Student: The target is an EthD domain-containing protein from leotiomyceta, with this sequence: MPANATVLYPAEADATFDMSYYLKTHMPLVSEKWGPYGLKDWKVVQFAAAPDGSKPYSVAALLTWDSVESIHKALNSEEAKIVLGDVQNFSNKGPLFLPGDIVGTS

The starting antibody Fv, with its heavy (H:) and light (L:) chains each numbered sequentially, is: VH: EVQLVQSGAEVKKPGSSVKVSCKASGGTFRDYVISWVRQAPGQGLEWMGVIRIKKGKTNYAQKFQGRVTITADESTSTAYMELSSLRSEDTAVYYCARRDIEDKRITPTYWGQGTLVTVSS VL: NFMLTQPHSVSESPGKTVTISCTRSSGNVIFNPPQWYQQRPGSAPTTVIYEFNERPSGVPDRFSGSIDSSSNSASLTISGLKTEDEADYYCQSGAFGNSVGVFGGGTKLTVL

This is the structural model for those sequences.
């Protein structure tokens, strides 16, 4: 069953995020290292404030995968050390990682 | 081979302070992260705080904020932990532990031999 | 803020296999992979696993580590148990951006 992983980076007063590095270096690294595990594509979202003026997250990555099992194989892999270790080069806050089955599309 | 050698055991009265030293030999001291961890008799390991030597940046566990000060002296390759306003529940073995900083990789932790601090009236 | 939960004790016979769990209460275990420490009575801790599954030099390959991202946990597995493996075992993880932090409560391993 195809799956999505949503990765959310918090928008805190002291949070920093280097979008140029993320798009030019990190996400190509993710494709290179996790493509063999079933990563199919990715989208990066830079959030606007919510209608109530709040902004709990600043950036999301939406990662399409072959399955939830593929996501966990990638996360538990040796290649994960490189991908997850690179986070410190663009973010000073740890993201939230939310995997799940894609249960509907248009 | 890298070693961490700590200062000797101390007996302190309540309300006083203790300063434990941790001398690192081998490697490059400025590339270390030095943590302090304590263990009360029969209890588990409790993290107290950390210093990143190169930047001089410290971070303390909230429980110890205001009572603990972690410092380092690059000329002697020695880190220090000072705990003030000692109480009987501060009786513990105090450990220093180090990691090397490397880009994108986690490195193993190496431990000092421990320093017993006894707080009694 | 988060906690690491370990079983209080485990026991097993020589030659068998034991697995000690370390469950993280909030945040993702994958971003701060736990280190594992062995502590024999009267001794300082020593590292047996870092970067979730790496062994420092001198640690036998019967010690292995793993991460289970679905249960937000890490595991230490010791196969071919020997009587010298009898010790307390601690997992440790930090908040993102810190190098060292929270310890699990420790697990006493008895080898019968």
């Amino acid at each position: 069953m195809p799956a999505n992983a949503t990765v959310l980076y918090p928008a805190e007063a002291d949070a920093t995020f280097d979008m140029s590095y993320y798009l030019k270096t990190h996400m190509p690294l993710v494709s290179e290292k996790w493509g063999p595990y079933g990563l199919k594509d990715w989208k990066v979202v830079q959030f606007a404030a919510a209608p109530d003026g709040s902004k709990p997250y600043s950036v999301a990555a939406l990662l399409t995968w072959d399955s939830v099992e593929s996501i966990h194989k990638a996360l538990n892999s040796e290649e994960a050390k490189i991908v997850l270790g690179d986070v410190q080069n663009f973010s000073n806050k740890g993201p939230l990682f939310l995997p799940g089955d894609i249960v509907g599309t248009s | 081979e890298v070693q961490l050698v700590q200062s000797g055991a101390e007996v302190k009265k309540p309300g006083s302070s203790v300063k434990v030293s941790c001398k690192a030999s081998g490697g490059t001291f400025r590339d270390y992260v030095i943590s302090w961890v304590r263990q009360a008799p029969g209890q588990g390991l409790e993290w107290m705080g950390v210093i990143r030597i190169k930047k001089g940046k410290t971070n303390y566990a909230q429980k110890f904020q205001g009572r603990v000060t972690i410092t380092a002296d690059e000329s002697t390759s020695t880190a220090y932990m000072e705990l003030s306003s000692l109480r009987s529940e501060d009786t513990a073995v105090y450990y220093c532990a180090r990691r090397d900083i490397e880009d994108k990789r986690i490195t193993p932790t190496y431990w000092g031999q421990g320093t017993l601090v006894t707080v009694s009236s | 803020n988060f906690m690491l939960t370990q079983p209080h004790s485990v026991s097993e016979s020589p030659g068998k296999t034991v697995t000690i769990s370390c469950t993280r209460s909030s945040g993702n275990v994958i971003f701060n992979p736990p280190q594992w420490y062995q502590q024999r009575p009267g001794s300082a801790p020593t590292t047996v696993i870092y970067e979730f599954n790496e062994r420092p030099s001198g640690v036998p390959d019967r010690f292995s580590g793993s991460i289970d991202s679905s249960s937000n946990s890490a595991s230490l597995t010791i196969s071919g148990l020997k009587t010298e493996d009898e010790a307390d075992y601690y997992c440790q993880s930090g908040a993102f951006g810190n190098s060292v932090g929270v310890f699990g409560g420790g697990t006493k391993l008895t080898v019968l």

Tutor: Every structure here is generated by a model, and every effect on binding is predicted from those structures rather than measured.

Student: What does L:Glu54→Tyr do to the starting design?

Tutor: It is predicted to weaken binding greatly. L:Glu54, in CDR-L2, lies against target Lys81 and forms a salt bridge with it, although it also sits near the negative charge of target Glu78. Tyrosine is neutral and bulkier, and with it the antibody has no reliable placement on the target. The salt bridge probably matters more than any relief from repulsion. The starting design remains the baseline.

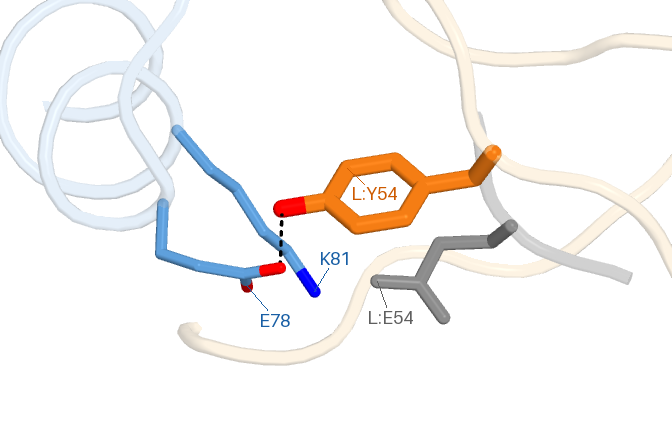
L:Glu54→Tyr is shown beside target Glu78 and Lys81, with the old side chain gray, the new one orange and the target's residues blue. Dashes in these pictures mark polar contacts in a single prediction; the description keeps to bonds found in a majority of the models.

Student: How about L:Asn28→Arg/L:Ile30→Leu/L:Glu51→Met/L:Phe96→Asn?

Tutor: Computed binding goes down sharply. In the baseline's CDR-L1, L:Asn28 hydrogen-bonds to the backbone of target Phe97, and L:Ile30 rests on target Leu75 and Phe97. L:Glu51 touches target Lys81, while L:Phe96 in CDR-L3 covers target Val87, Gln88, Asn92, Lys93 and Gly94. The variant's position is too uncertain to read new contacts from. Losing the aromatic ring is a plausible cost, but the four mutations cannot be separated.

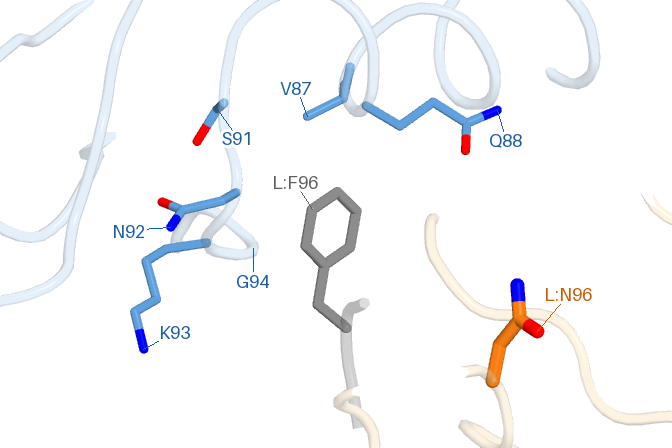
L:Phe96→Asn is overlaid on the baseline pose, among target Val87, Gln88 and Ser91 through Gly94.

Student: What happens with H:Arg105→His/L:Asn53→Glu?

Tutor: That design is predicted to bind far more weakly. H:Arg105, in CDR-H3, sits near the like charge of target Lys81, and L:Asn53 hydrogen-bonds to both target Glu78 and Lys81. No dependable complex emerges after the change. Histidine could ease one repulsion, but glutamate may create another beside target Glu78, and it lacks asparagine's hydrogen-bond donor.

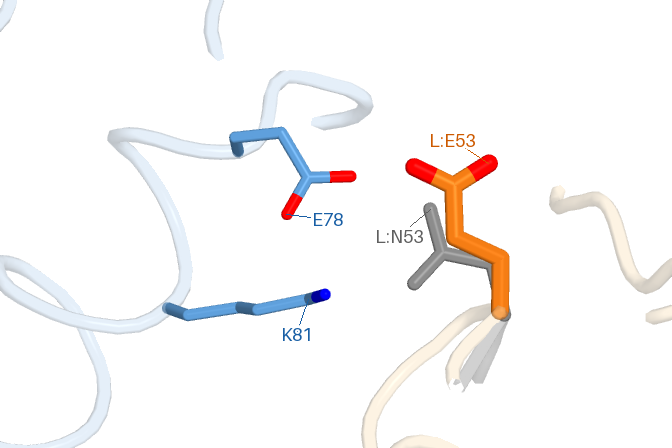
L:Asn53→Glu is placed on the baseline pose next to target Glu78 and Lys81.

Student: And H:Asp103→Gly/L:Ala95→Gly?

Tutor: The pair is disfavored by the calculation. Neither H:Asp103 in CDR-H3 nor L:Ala95 in CDR-L3 holds a lasting contact with the target. Afterward, H:Gly103 only grazes target Gln88, and L:Gly95 still makes no consistent contact. The contacts do not explain the result, though glycines may make these loops more flexible and costlier to order.

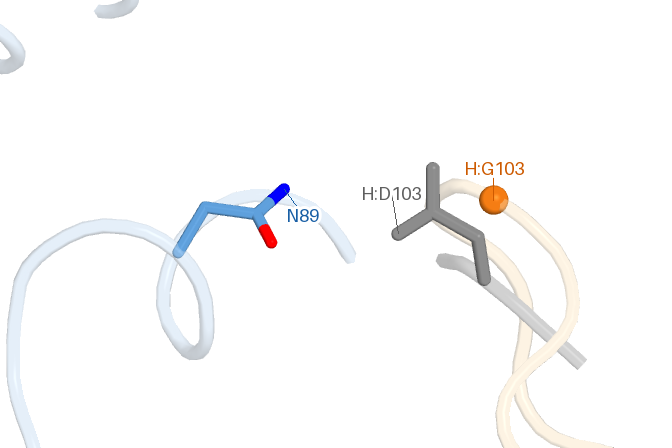
H:Asp103→Gly is shown with target Asn89.

Student: What comes of H:Asp103→Leu/H:Lys104→Asn/L:Phe52→Lys/L:Phe96→Asn?

Tutor: A large predicted loss, with no trustworthy bound arrangement. The mutations remove the charge that H:Lys104 uses for a salt bridge to target Asp86, along with the ring of L:Phe96. They also replace L:Phe52, which leans on target Lys81, with a positive side chain that could repel it. Any of these might contribute, as might the change at H:Asp103.

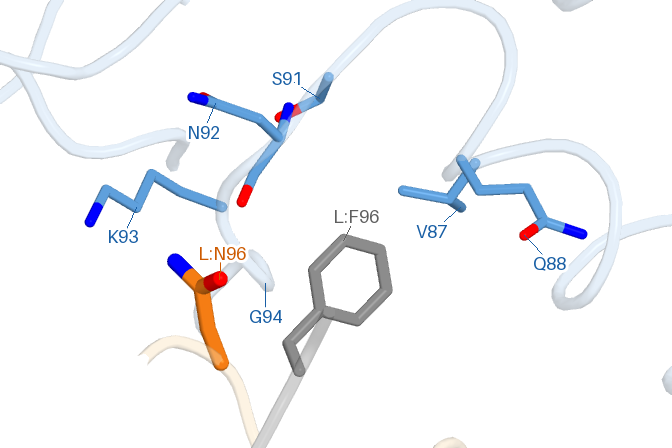
L:Phe96→Asn is superimposed on the baseline pose, with target Val87, Gln88 and Ser91 through Gly94.

Student: How does H:Arg52→Ile/H:Lys54→Ile/L:Asn53→Ser/L:Glu54→Lys fare?

Tutor: It is strongly disfavored by the calculation. The two heavy-chain residues, in CDR-H2, have no regular contact with the target, whereas the two light-chain residues supply the polar links to target Glu78 and Lys81. The variant cannot be placed with confidence. Reversing the charge of L:Glu54 could turn attraction to target Lys81 into repulsion, although this design does not isolate that effect.

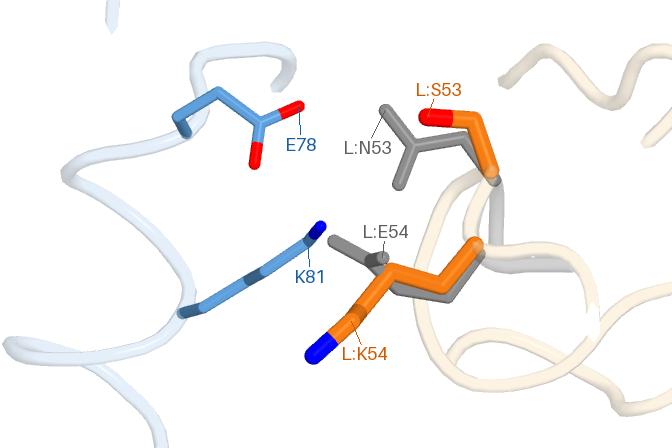
L:Glu54→Lys/L:Asn53→Ser is drawn on the baseline pose beside target Glu78 and Lys81.

Student: What about L:Asn28→Trp/L:Glu51→Ser/L:Phe52→His/L:Phe96→Gly?

Tutor: Computed binding falls steeply, and the new contacts are unresolved. Three contact areas change together: L:Asn28 at target Phe97, L:Glu51 and L:Phe52 at target Lys81, and L:Phe96 at the patch around target Val87 and Gly94. Glycine offers no side chain to cover that patch, which is one possible cause among several.

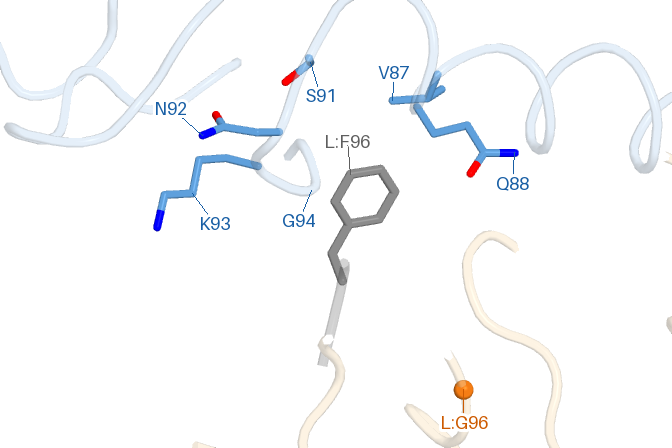
L:Phe96→Gly is overlaid on the baseline pose, facing target Val87, Gln88 and Ser91 through Gly94.

Student: What does L:Asn53→Ser do alone?

Tutor: It is predicted to weaken binding greatly, so the starting design is still the baseline. L:Asn53 links target Glu78 and Lys81 through hydrogen bonds, and with serine the model settles on no convincing complex. Serine can hydrogen-bond too, but it is shorter and may not reach both partners as this particular antibody sits.

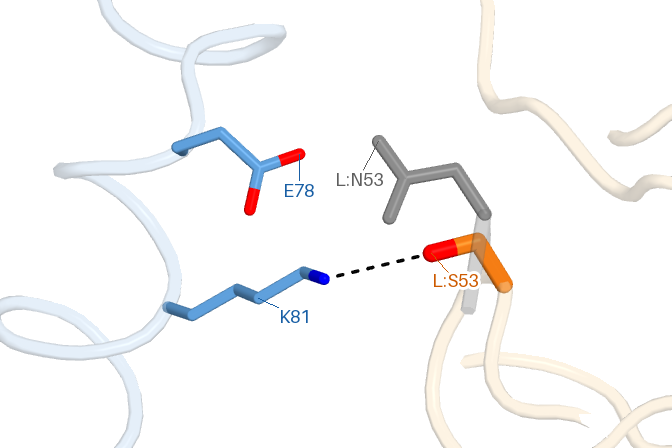
L:Asn53→Ser is shown with target Glu78 and Lys81.

Student: And L:Phe31→Met?

Tutor: Computed binding is about unchanged. L:Phe31, in CDR-L1, nestles against target Leu84, Pro95 and Phe97. Methionine keeps target Pro95 and reaches Val87, but gives up the other two. One set of hydrophobic contacts seems to substitute for another, and the mutation is not carried forward.

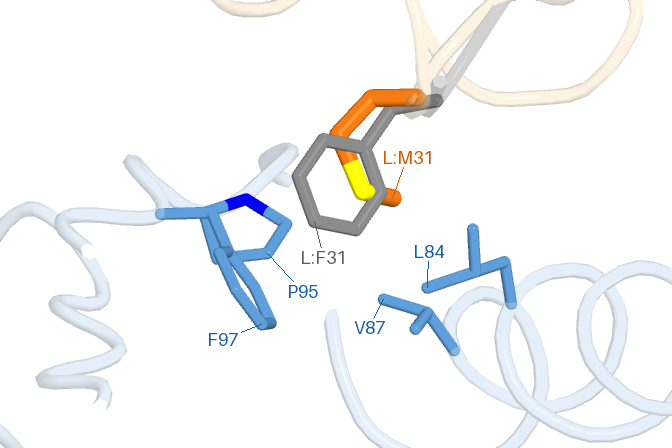
L:Phe31→Met is shown among target Leu84, Val87, Pro95 and Phe97.

Student: What happens with L:Ile30→Val/L:Gly101→Val?

Tutor: This design is predicted to bind more tightly, and it becomes the baseline. L:Ile30 touches target Leu75 and Phe97, while the smaller L:Val30 touches target Leu75 and Leu84. Position L:101, in CDR-L3, has no persistent target contact before or after. Elsewhere, framework residue L:Ile67 now packs against target Asn76, L:Ser69 gains hydrogen bonds to that same residue, and H:Arg105 is no longer close to target Lys81. That suggests a shift in how the antibody sits, though neither mutation can take the credit alone.

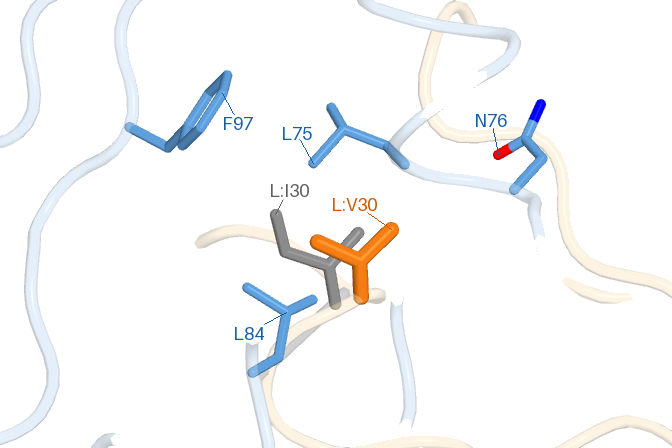
L:Ile30→Val is shown with target Leu75, Asn76, Leu84 and Phe97.

Student: What does L:Phe31→Met do on this baseline?

Tutor: Here it gives a predicted gain and is carried forward. Methionine retains the ring's contacts with target Leu84, Pro95 and Phe97 and adds Val87. On the earlier baseline it only traded partners. Perhaps the neighboring L:Val30, or the altered seating, lets this flexible side chain span the whole hydrophobic patch.

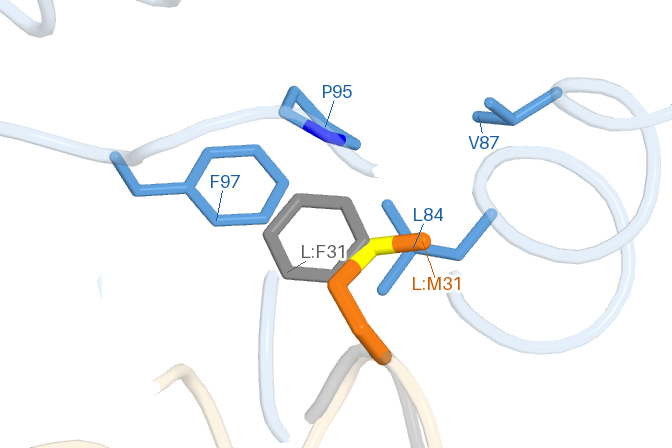
L:Phe31→Met is drawn against target Leu84, Val87, Pro95 and Phe97.

Student: How about L:Asn28→Gln/L:Met31→Phe/L:Asn53→Ser/L:Phe96→Trp?

Tutor: Computed binding goes up, and all four mutations enter the baseline. By this stage L:Asn28 only rests against target Phe97, and the longer glutamine restores the hydrogen bond to its backbone. L:Trp96 lets go of target Gln88 but still covers Val87, Asn92, Lys93 and Gly94, and adds a hydrogen bond to the backbone of Asn92. Unlike phenylalanine, tryptophan has a ring NH suited to such a bond. L:Phe31 returns to target Leu84, Pro95 and Phe97, without Val87.

L:Ser53 keeps the hydrogen bonds to target Glu78 and Lys81, despite its large predicted cost in the starting design. Its fit appears to depend on the surrounding residues, and the group's gain does not show that each mutation helps.

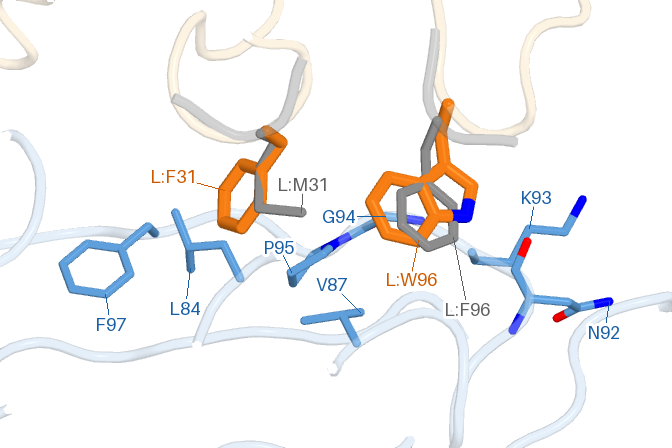
L:Phe96→Trp/L:Met31→Phe is shown with target Leu84, Val87, Asn92 through Pro95, and Phe97.

Student: What is the effect of L:Trp96→Asp?

Tutor: It is predicted to weaken binding. Aspartate keeps no stable contact with the target, so both the broad packing and the hydrogen bond to target Asn92 disappear. This single mutation supports the idea that the patch suits a large aromatic side chain better than a short, charged one. Tryptophan stays.

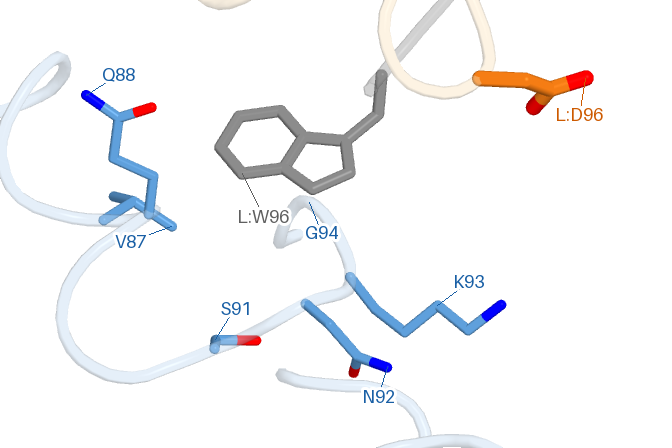
L:Trp96→Asp is shown beside target Val87, Gln88 and Ser91 through Gly94.

Student: And L:Gln28→Tyr?

Tutor: That brings a predicted loss. Tyrosine preserves glutamine's packing and backbone hydrogen bond at target Phe97 and also reaches target Leu96. However, L:Phe31 loses its contact with target Phe97. The bulkier residue may disturb the fit of CDR-L1 by more than its extra contact is worth, and the baseline keeps glutamine.

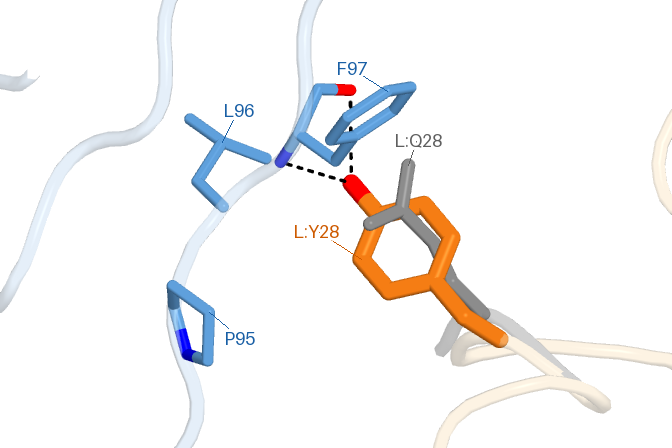
L:Gln28→Tyr is shown with target Pro95, Leu96 and Phe97.

Student: What does L:Ser53→Arg do?

Tutor: The design is predicted to bind much more weakly. Arginine exchanges serine's hydrogen bonds to target Glu78 and Lys81 for a salt bridge with Glu78 and a hydrogen bond to the backbone of target Asn76. Meanwhile, L:Val30 comes away from target Leu75, L:Phe52 leaves target Lys81, and L:Trp96 loses its hydrogen bond to target Asn92. Making room for the long side chain probably unsettles the wider interface.

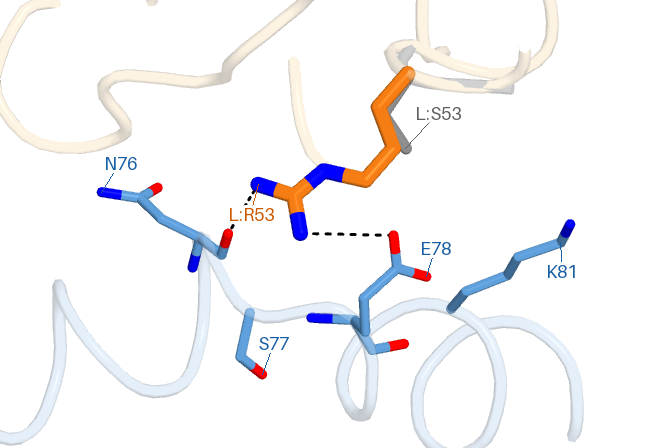
L:Ser53→Arg is shown near target Asn76, Ser77, Glu78 and Lys81.

Student: How does L:Gln28→Met/L:Val30→Glu/L:Phe31→Val/L:Ser53→Leu compare with the baseline?

Tutor: It is heavily disfavored by the calculation, and no well-defined complex is found. Methionine lacks the amide that L:Gln28 presents near target Phe97, and glutamate brings charge to where L:Val30 meets target Leu75 and Leu84. Valine offers less surface than L:Phe31, and leucine has no polar group to replace the hydroxyl of L:Ser53. Each is a plausible mismatch, but their shares are unknown.

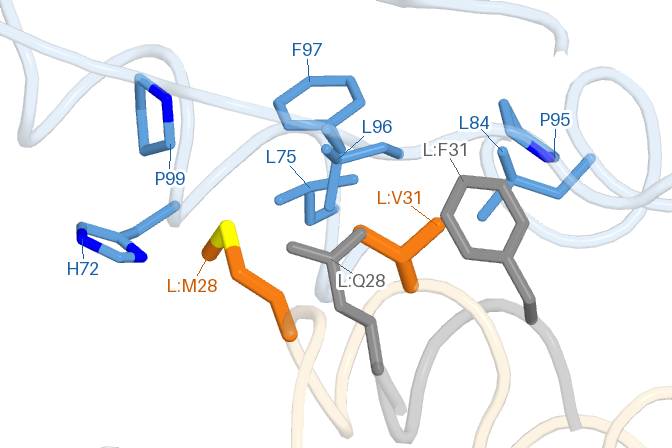
L:Gln28→Met/L:Phe31→Val is laid over the baseline pose, with target His72, Leu75, Leu84, Pro95 through Phe97, and Pro99.

Student: What about L:Ser53→Thr?

Tutor: Computed binding goes down by a large margin. Threonine hydrogen-bonds to target Glu78 and presses against it, but serine's bond to target Lys81 is gone, and L:Ile67 no longer packs against target Asn76. Threonine adds only a methyl group, so the geometry here seems very restrictive. Serine is retained.

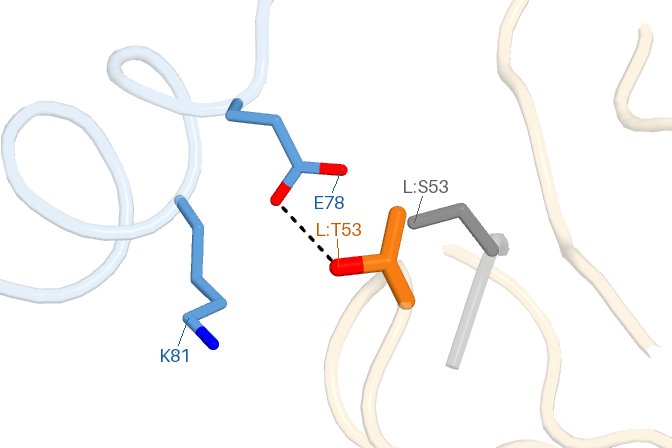
L:Ser53→Thr is shown beside target Glu78 and Lys81.

Student: Which design ranks highest overall?

Tutor: The one carrying L:Asn28→Gln/L:Ile30→Val/L:Asn53→Ser/L:Phe96→Trp/L:Gly101→Val. It is predicted to bind far more tightly than the start, with a confidently modelled interface. Its sequence is: VH: EVQLVQSGAEVKKPGSSVKVSCKASGGTFRDYVISWVRQAPGQGLEWMGVIRIKKGKTNYAQKFQGRVTITADESTSTAYMELSSLRSEDTAVYYCARRDIEDKRITPTYWGQGTLVTVSS VL: NFMLTQPHSVSESPGKTVTISCTRSSGQVVFNPPQWYQQRPGSAPTTVIYEFSERPSGVPDRFSGSIDSSSNSASLTISGLKTEDEADYYCQSGAWGNSVVVFGGGTKLTVL

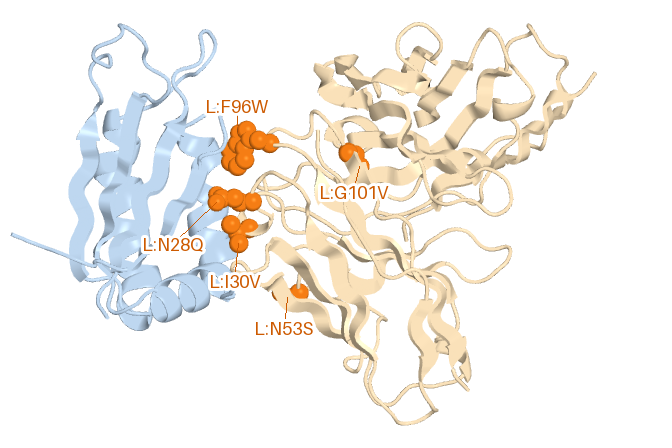
The whole final complex is shown with the target pale blue, the binder pale orange and the side chains that differ from the start as orange spheres.

Student: So what does this target want from a binder?

Tutor: The predictions favor an interface carried mainly by the light chain. Target Leu75, Leu84, Pro95 and Phe97 suit hydrophobic partners, with valine at L:30 and phenylalanine or methionine at L:31. Next to them, glutamine at L:28 reaches the backbone of target Phe97. The patch formed by target Val87 and Asn92 through Gly94 favors a large aromatic at L:96, where tryptophan also makes a hydrogen bond.

Around target Glu78 and Lys81, the predictions favor glutamate at L:54 and a compact polar residue at L:53 that bonds to both: asparagine in the starting design, serine in the final one. L:Glu51 and L:Phe52 also lie against target Lys81. Framework residues L:Ile67, L:Ser69 and L:Ser70 meet the helix bearing target His72 and Asn76, and H:Lys104 touches target Gln88, though none of these supporting residues is tested alone.

The calculations argue against small side chains at L:96, tyrosine at L:28, arginine or threonine at L:53, and removing the negative charge at L:54. They also favor judging each mutation in its current setting, because a new contact at one position can cost established ones elsewhere.